# Binder design against a Frigoribacterium DUF6314 domain-containing protein

Target sequence: MDTLALLLGRWRVERRVLDHRTGDETVFAGTAVVEEARSGSAPGATYVEDGELSRGEHRSPAGRRLTYHPRPDGALDVRFADGRRFVDLDLRSGAWEAHHPCAPDSYLVETEVVSPTSFVERWTVRGPAKSYDATTTYTRTP

Starting minibinder sequence: DDDYSYYFVLDDDADDESIDLVVTYILFFPPNTPVRIKASAKKREKVLKALKKIFGDDADKFFDR

This is the structural model for those sequences.
Amino acid sequence: MDTLALLLGRWRVERRVLDHRTGDETVFAGTAVVEEARSGSAPGATYVEDGELSRGEHRSPAGRRLTYHPRPDGALDVRFADGRRFVDLDLRSGAWEAHHPCAPDSYLVETEVVSPTSFVERWTVRGPAKSYDATTTYTRTP
Amino acid sequence: DDDYSYYFVLDDDADDESIDLVVTYILFFPPNTPVRIKASAKKREKVLKALKKIFGDDADKFFDR
Repeated sequence: MDTLALLLGRWRVERRVLDHRTGDETVFAGTAVVEEARSGSAPGATYVEDGELSRGEHRSPAGRRLTYHPRPDGALDVRFADGRRFVDLDLRSGAWEAHHPCAPDSYLVETEVVSPTSFVERWTVRGPAKSYDATTTYTRTP
Repeated sequence: DDDYSYYFVLDDDADDESIDLVVTYILFFPPNTPVRIKASAKKREKVLKALKKIFGDDADKFFDR
């Protein structure tokens, strides 16, 4: 299945971020929408998530925006809102590993398709001043 | 109006623990990515100061906007 076609639609999102420096866990819960979009002649999609961060009783609304850009080889380039490349993504075989080098920090993501309606991302983030592991679950909604 | 990759909201009465929550989550993401803090100028400055306290020179990489 085409990776972009799999991602299109609406998703319930739960992200749990463990900060190894403090032992604190932060949760994001919300929704994401992936919609087709064009930039000039280039097809693609936008990813927009909106929700709420929490840790204990403390809460803060938050969100994230990315863009997806199909490549000729069938993978997607995932980009920040300003157009810089973040990671690539190819879920045609059901799993993908990508790396975003940002010396001195390192970002690794492993993505796995669980079912036609569910996928999981696992992030490993390391640097001189950061050490996080995060798991994000995506569940398709109508 | 959507030139940010990440946004966070801090109300005027947000306490230091809510600011720390936002700071911790900002730092999970890659630096120098467009971030919008929907808050008063004072609350935005508190976020920047907290980032500088934790990460020194690297803090400015998170807060381009």

All structures and binding effects described here were predicted by computation; none was measured in the laboratory.

## The binder's first helix and first strand

Trial 1 put tyrosine in place of both Phe8 and Phe28, isoleucine in place of Glu17 and serine in place of Thr33. The predicted result was a setback against the parent, meaning the best design so far, here the starting sequence. Tyr28 lost the contact phenylalanine had made with target Val17, and Ile17 could not hydrogen-bond to target His58. Positions 8 and 33 kept their partners. Binder Leu21 also lost contact with target His58 and Arg59, and binder Thr24 lost a backbone hydrogen bond to target Tyr132. No single swap could be blamed.

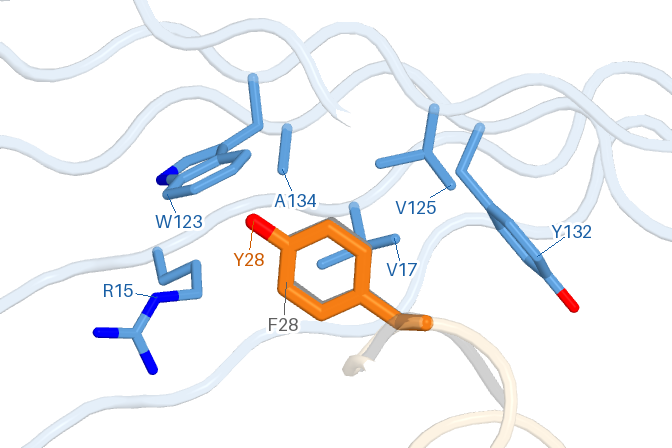
Tyrosine in place of Phe28 near target Val17, Trp123 and Tyr132, with the old side chain gray, the new one orange and target residues blue. Throughout, dashed lines are the polar contacts of just the one model drawn; the description keeps to bonds found in a majority of the models.

Trial 2 indicated that with leucine in place of Glu17, binding would probably be about the same, so the parent stayed. Leucine lay against target His58 without the glutamate's hydrogen bond, and the bond from binder Thr24 to target Tyr132 disappeared again. Neither bond seemed essential.

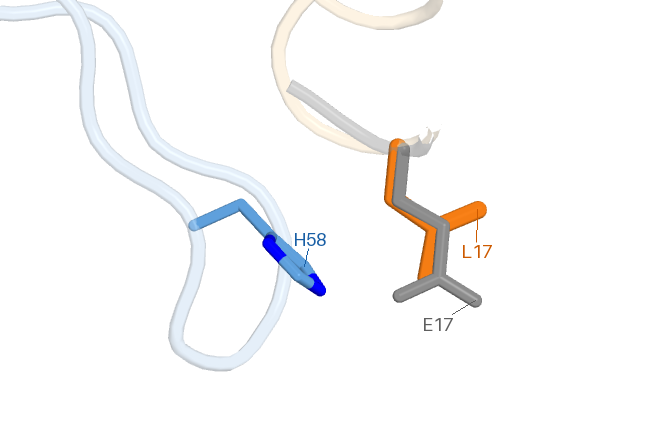
Leucine in place of Glu17, beside target His58.

Once trial 3 put serine in place of Leu10, the modelled interaction was severely undermined. This strand leucine had only grazed target Ser60, and serine made no lasting contact. The larger changes were nearby: binder Val9 lost its backbone hydrogen bonds to target Ser60 and Pro61, and binder Tyr7 lost its bond to the backbone of target Ala62. The hydrophobic leucine may have held the strand in position to pair with the target, something a small polar residue would do poorly.

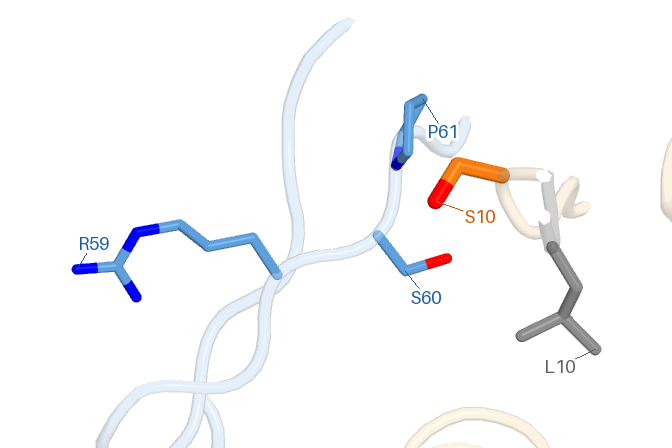
Serine in place of Leu10, near target Arg59, Ser60 and Pro61.

Trial 4 introduced tryptophan in place of Phe28; relative to the parent, predicted binding was essentially unchanged, and the swap was dropped. From the end of the helix, phenylalanine had touched a largely hydrophobic patch of target Val17, Trp123, Val125, Tyr132 and Ala134. Tryptophan kept only Val17 and Tyr132 of these, while its backbone bonded to target Tyr107. The bigger ring thus reached less of the patch, at no evident net cost.

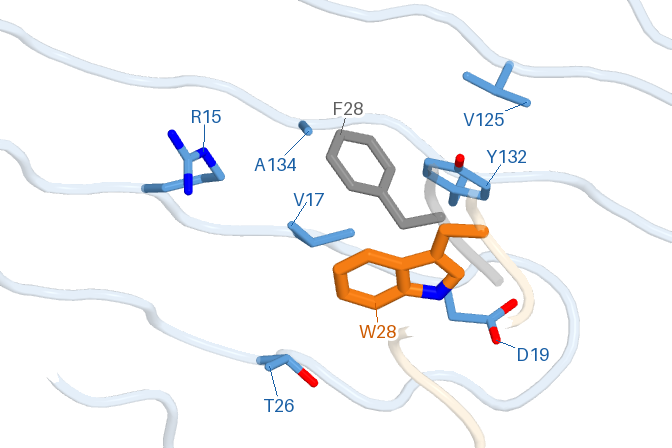
Tryptophan in place of Phe28, with target Val17, Val125, Tyr132 and Ala134.

The prediction for trial 5, tryptophan in place of Tyr7, was an improvement, and this design became the parent. Both strand residues rested on target Ala62 and Gly63 and paired backbone to backbone with that glycine. Tryptophan gave up the tyrosine's hydrogen bonds to target Asp50 and the Ala62 backbone. No new contact explained the gain, although a broader ring might cover the surface over such small residues more fully.

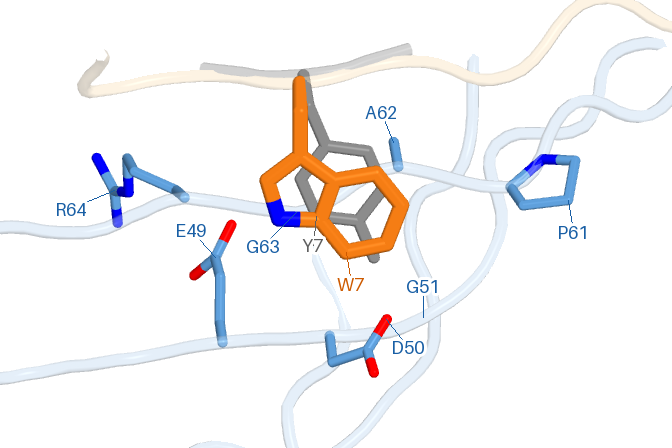
Tryptophan in place of Tyr7, with target Asp50, Ala62 and Gly63.

## The helix face around target Arg55

Trial 6 suggested that aspartate in place of Thr24 would probably leave binding much as it was, and the parent was retained. Threonine had made only glancing contacts. The aspartate formed a salt bridge with target Arg55, but binder Asp20 lost its own bridge to that arginine, and the new negative charge sat near the target's Asp24. In effect, one salt bridge appeared to have been traded for another.

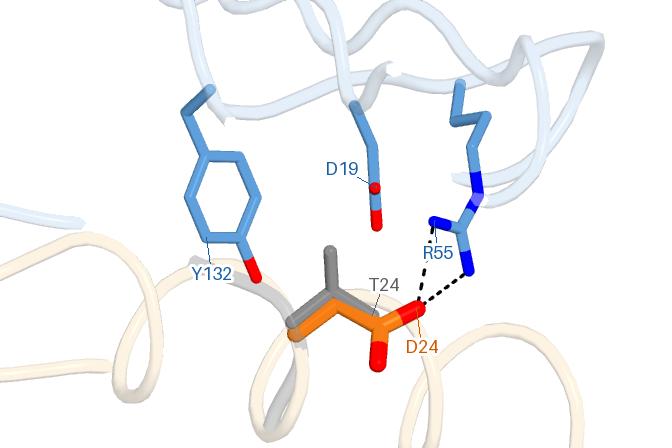
Aspartate in place of Thr24, near target Asp19, Arg55 and Tyr132.

Once trial 7 put glutamate in place of Tyr6, aspartate in place of Thr24, leucine in place of Phe28 and valine in place of Thr33, the computed interaction stayed about level with the parent's. Glu6 formed a salt bridge with target Arg64, where tyrosine had simply packed, and binder Asp24 again took over the bridge to target Arg55. Leu28 reached target Val17, Trp123 and Tyr132 but no longer Val125 or Ala134, while Val33 stayed on target Phe80. Gains and losses may have cancelled, and the set was not kept.

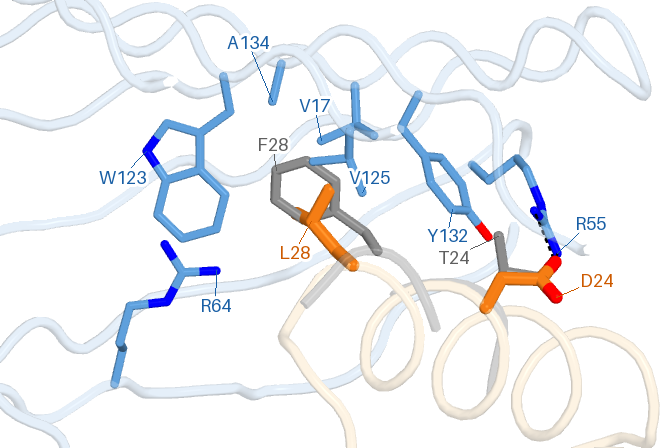
Leucine in place of Phe28 and aspartate in place of Thr24, with target Val17, Arg55, Trp123 and Tyr132.

Trial 8 introduced asparagine in place of Leu21; relative to the parent, predicted binding deteriorated sharply. From the middle of the helix, leucine had nestled among target Thr26, Leu53, Ser54, Arg55, His58 and Arg59. Asparagine only hydrogen-bonded to that threonine and leaned on target Arg55, and binder Val9 lost its backbone bond to target Ser60. Since the two side chains are similar in size, the site probably needed nonpolar packing, which a new hydrogen bond could not replace.

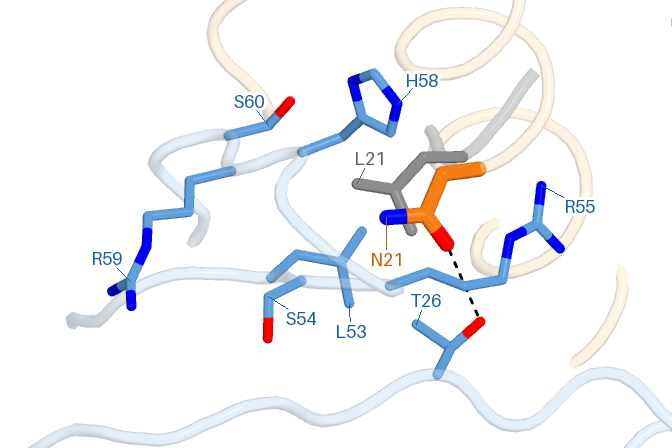
Asparagine in place of Leu21, among target Thr26, Leu53, Arg55 and His58.

## The loops and the adjoining strand and helix positions

Trial 9, isoleucine in place of Pro31, amounted to a neutral change in predicted binding and was not adopted. In the loop after the helix, proline had rested against target Cys102 and Tyr107, whereas isoleucine only brushed the cysteine. New contacts elsewhere, including binder Trp7 with target Arg65 and binder Phe29 with target Arg64, may have compensated.

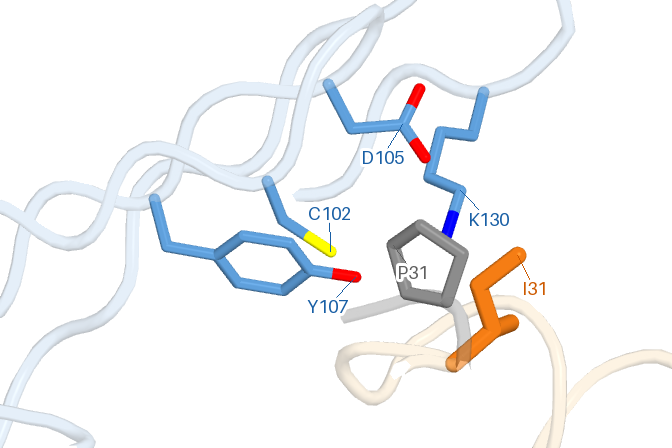
Isoleucine in place of Pro31, near target Cys102 and Tyr107.

Trial 10 showed that with isoleucine in place of Tyr6, binding of this parent would probably be little affected, so tyrosine stayed. Either side chain packed from the strand against target Arg64, suggesting that the contact did not require a ring. Binder Ser5 and Trp7 gained contacts with target Arg65, while binder Pro31 lost target Tyr107.

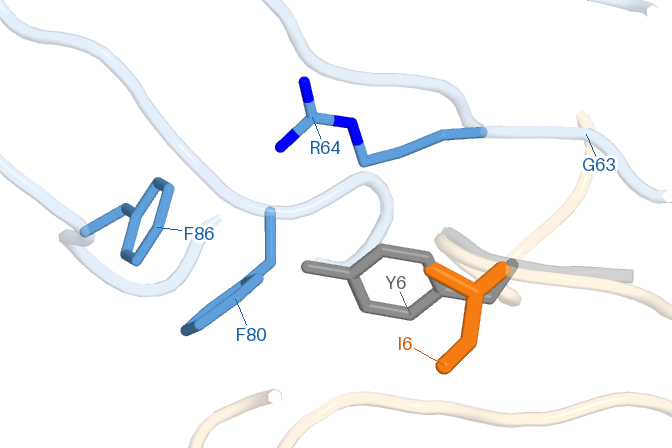
Isoleucine in place of Tyr6, with target Gly63, Arg64 and Phe80.

Once trial 11 put phenylalanine in place of Tyr6, tyrosine in place of both Leu27 and Pro31, and valine in place of Phe28, the predicted interaction was greatly weakened. Val28 retained only target Tyr132 from the hydrophobic patch, and Tyr31 lost the proline's packing on target Cys102 and Tyr107. Phe6 stayed on target Arg64, and Tyr27 added packing against target Lys130 and Tyr132. Changing the helix end and loop together may have spoiled their fit, but the contacts did not single out a cause.

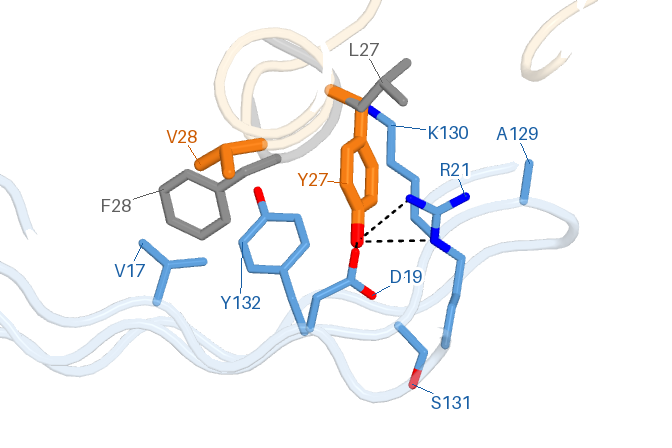
Valine in place of Phe28 and tyrosine in place of Leu27, with target Val17, Lys130 and Tyr132.

Trial 12 combined threonine in place of Ser5, isoleucine in place of both Val9 and Ser18, and aspartate in place of Asn32; relative to the parent, computed binding deteriorated. Thr5 added contact with target Leu66, Ile18 settled against target His58, and Asp32 gained a salt bridge with target Arg84 and a hydrogen bond to target His100. However, Ile9 lost the backbone pairing with target Pro61, and binder Asp15 lost its hydrogen bond to target His58. Poorer strand pairing may have outweighed the additions, though no swap was isolated.

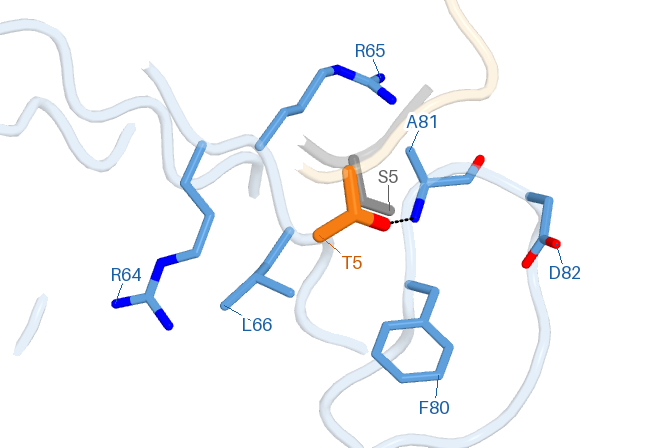
Threonine in place of Ser5, near target Arg65, Leu66, Phe80 and Ala81.

Trial 13 had threonine in place of Ser5, leucine in place of Phe28, isoleucine in place of Phe29 and aspartate in place of Asn32. In sum, the prediction was an improvement, and all four passed into the new parent. Asp32 kept the backbone bond to target Arg84 and added packing on target Phe80 and a hydrogen bond to target His100, a suitable partner for a carboxylate. Thr5 kept the serine's bonds to target Arg65 and Ala81. Binder Ser18 gained a hydrogen bond to the backbone of target Arg59, and binder Thr24 gained one to target Arg55.

Meanwhile, Ile29 lost a backbone bond to target Tyr107, and Leu28 touched only target Tyr132, as valine had in trial 11. Full coverage of the hydrophobic patch therefore seemed dispensable. The credit belonged to the combination as a whole.

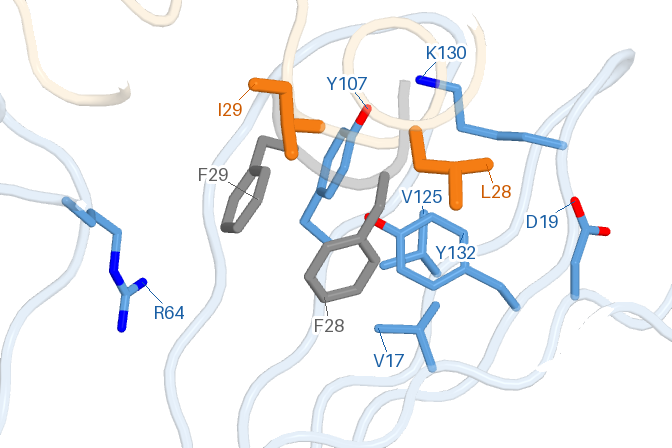
Leucine in place of Phe28 and isoleucine in place of Phe29, with target Tyr107, Lys130 and Tyr132.

Trial 14 indicated that aspartate in place of Ser18 would probably compromise binding. Near the start of the helix, aspartate kept the serine's bond to the backbone of target Arg59 and added one to target His58. Binder Asp15 lost its own bond to that histidine, and binder Thr24 lost its bond to target Arg55. Another carboxylate near binder Asp15 and Glu17 may have crowded negative charge around a single partner.

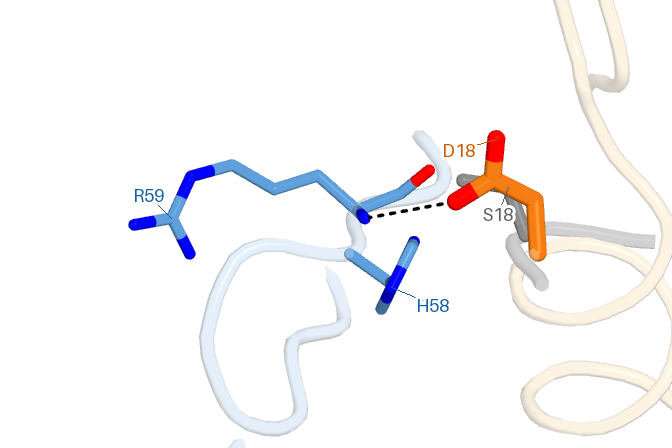
Aspartate in place of Ser18, beside target His58 and Arg59.

Once trial 15 put isoleucine in place of Tyr6, the modelled interaction was strengthened, and the swap was carried forward. Position 6 still lay against target Arg64, and the gains appeared elsewhere: binder Thr5 met target Phe80, binder Tyr25 regained target Val17, and the backbone of binder Leu28 bonded to target Lys130. The same swap had been neutral in trial 10, so its value apparently depended on the swaps adopted in between. Isoleucine's preference for strand conformations may have helped seat this particular parent.

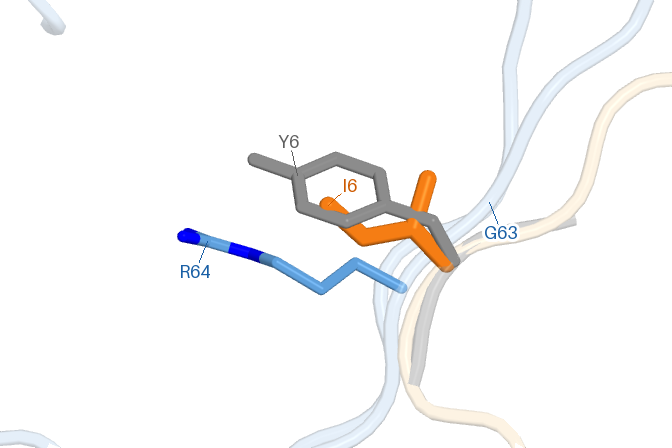
Isoleucine in place of Tyr6, beside target Gly63 and Arg64.

Trial 16 introduced valine in place of Thr33; relative to the parent, predicted binding held about steady, and threonine was retained. The similarly shaped side chains both reached from the loop to target Phe80, so the hydroxyl seemed unimportant there. Backbone bonds from binder Leu28 and Ile29 to target Lys130 were lost without a clear penalty.

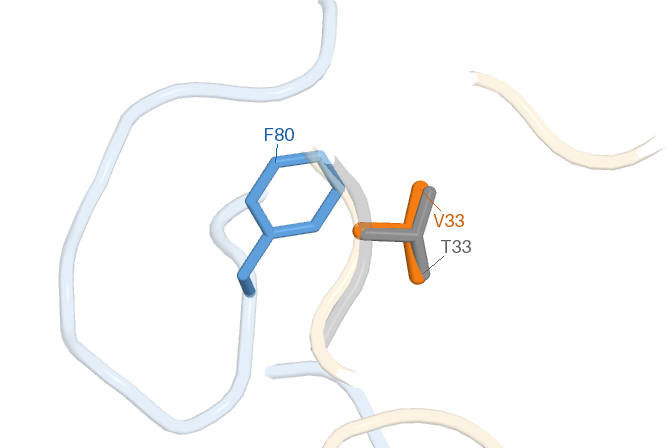
Valine in place of Thr33, beside target Phe80.

## The whole interface

The best design came from trial 15. It carried threonine in place of Ser5, isoleucine in place of Tyr6, tryptophan in place of Tyr7, leucine in place of Phe28, isoleucine in place of Phe29 and aspartate in place of Asn32. Its predicted binding was far better than the starting design's, and its interface was modelled with confidence.

Final sequence: DDDYTIWFVLDDDADDESIDLVVTYILLIPPDTPVRIKASAKKREKVLKALKKIFGDDADKFFDR

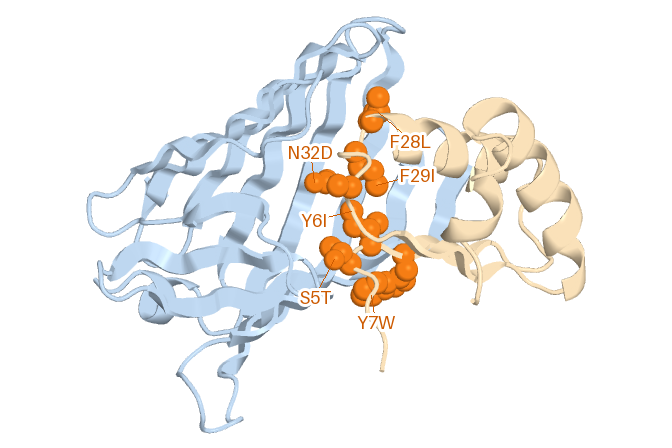
The final complex, with the target pale blue, the binder pale orange and side chains that differ from the start as orange spheres.

The predictions favored a binder strand paired through positions 5, 7 and 9 with the target backbone from Pro61 to Arg65. Along it, they preferred tryptophan at 7 and, in the later parent, isoleucine at 6. They also favored keeping the nonpolar leucines at binder positions 10 and 21, the former apparently supporting the strand and the latter anchoring the helix by target Leu53 and Arg55.

The helix end and following loop were more tolerant. Binder position 28 accepted phenylalanine, tryptophan or leucine against target Tyr132, and position 33 accepted threonine or valine against target Phe80. Aspartate at 32, facing target His100, was favored only as part of a combination.

The predictions argued against polar replacements for binder Leu10 or Leu21, an added negative charge at position 18, and changes that loosened the backbone pairing at position 9. They gave no reward for a new salt bridge or hydrogen bond that merely took its partner from another binder residue.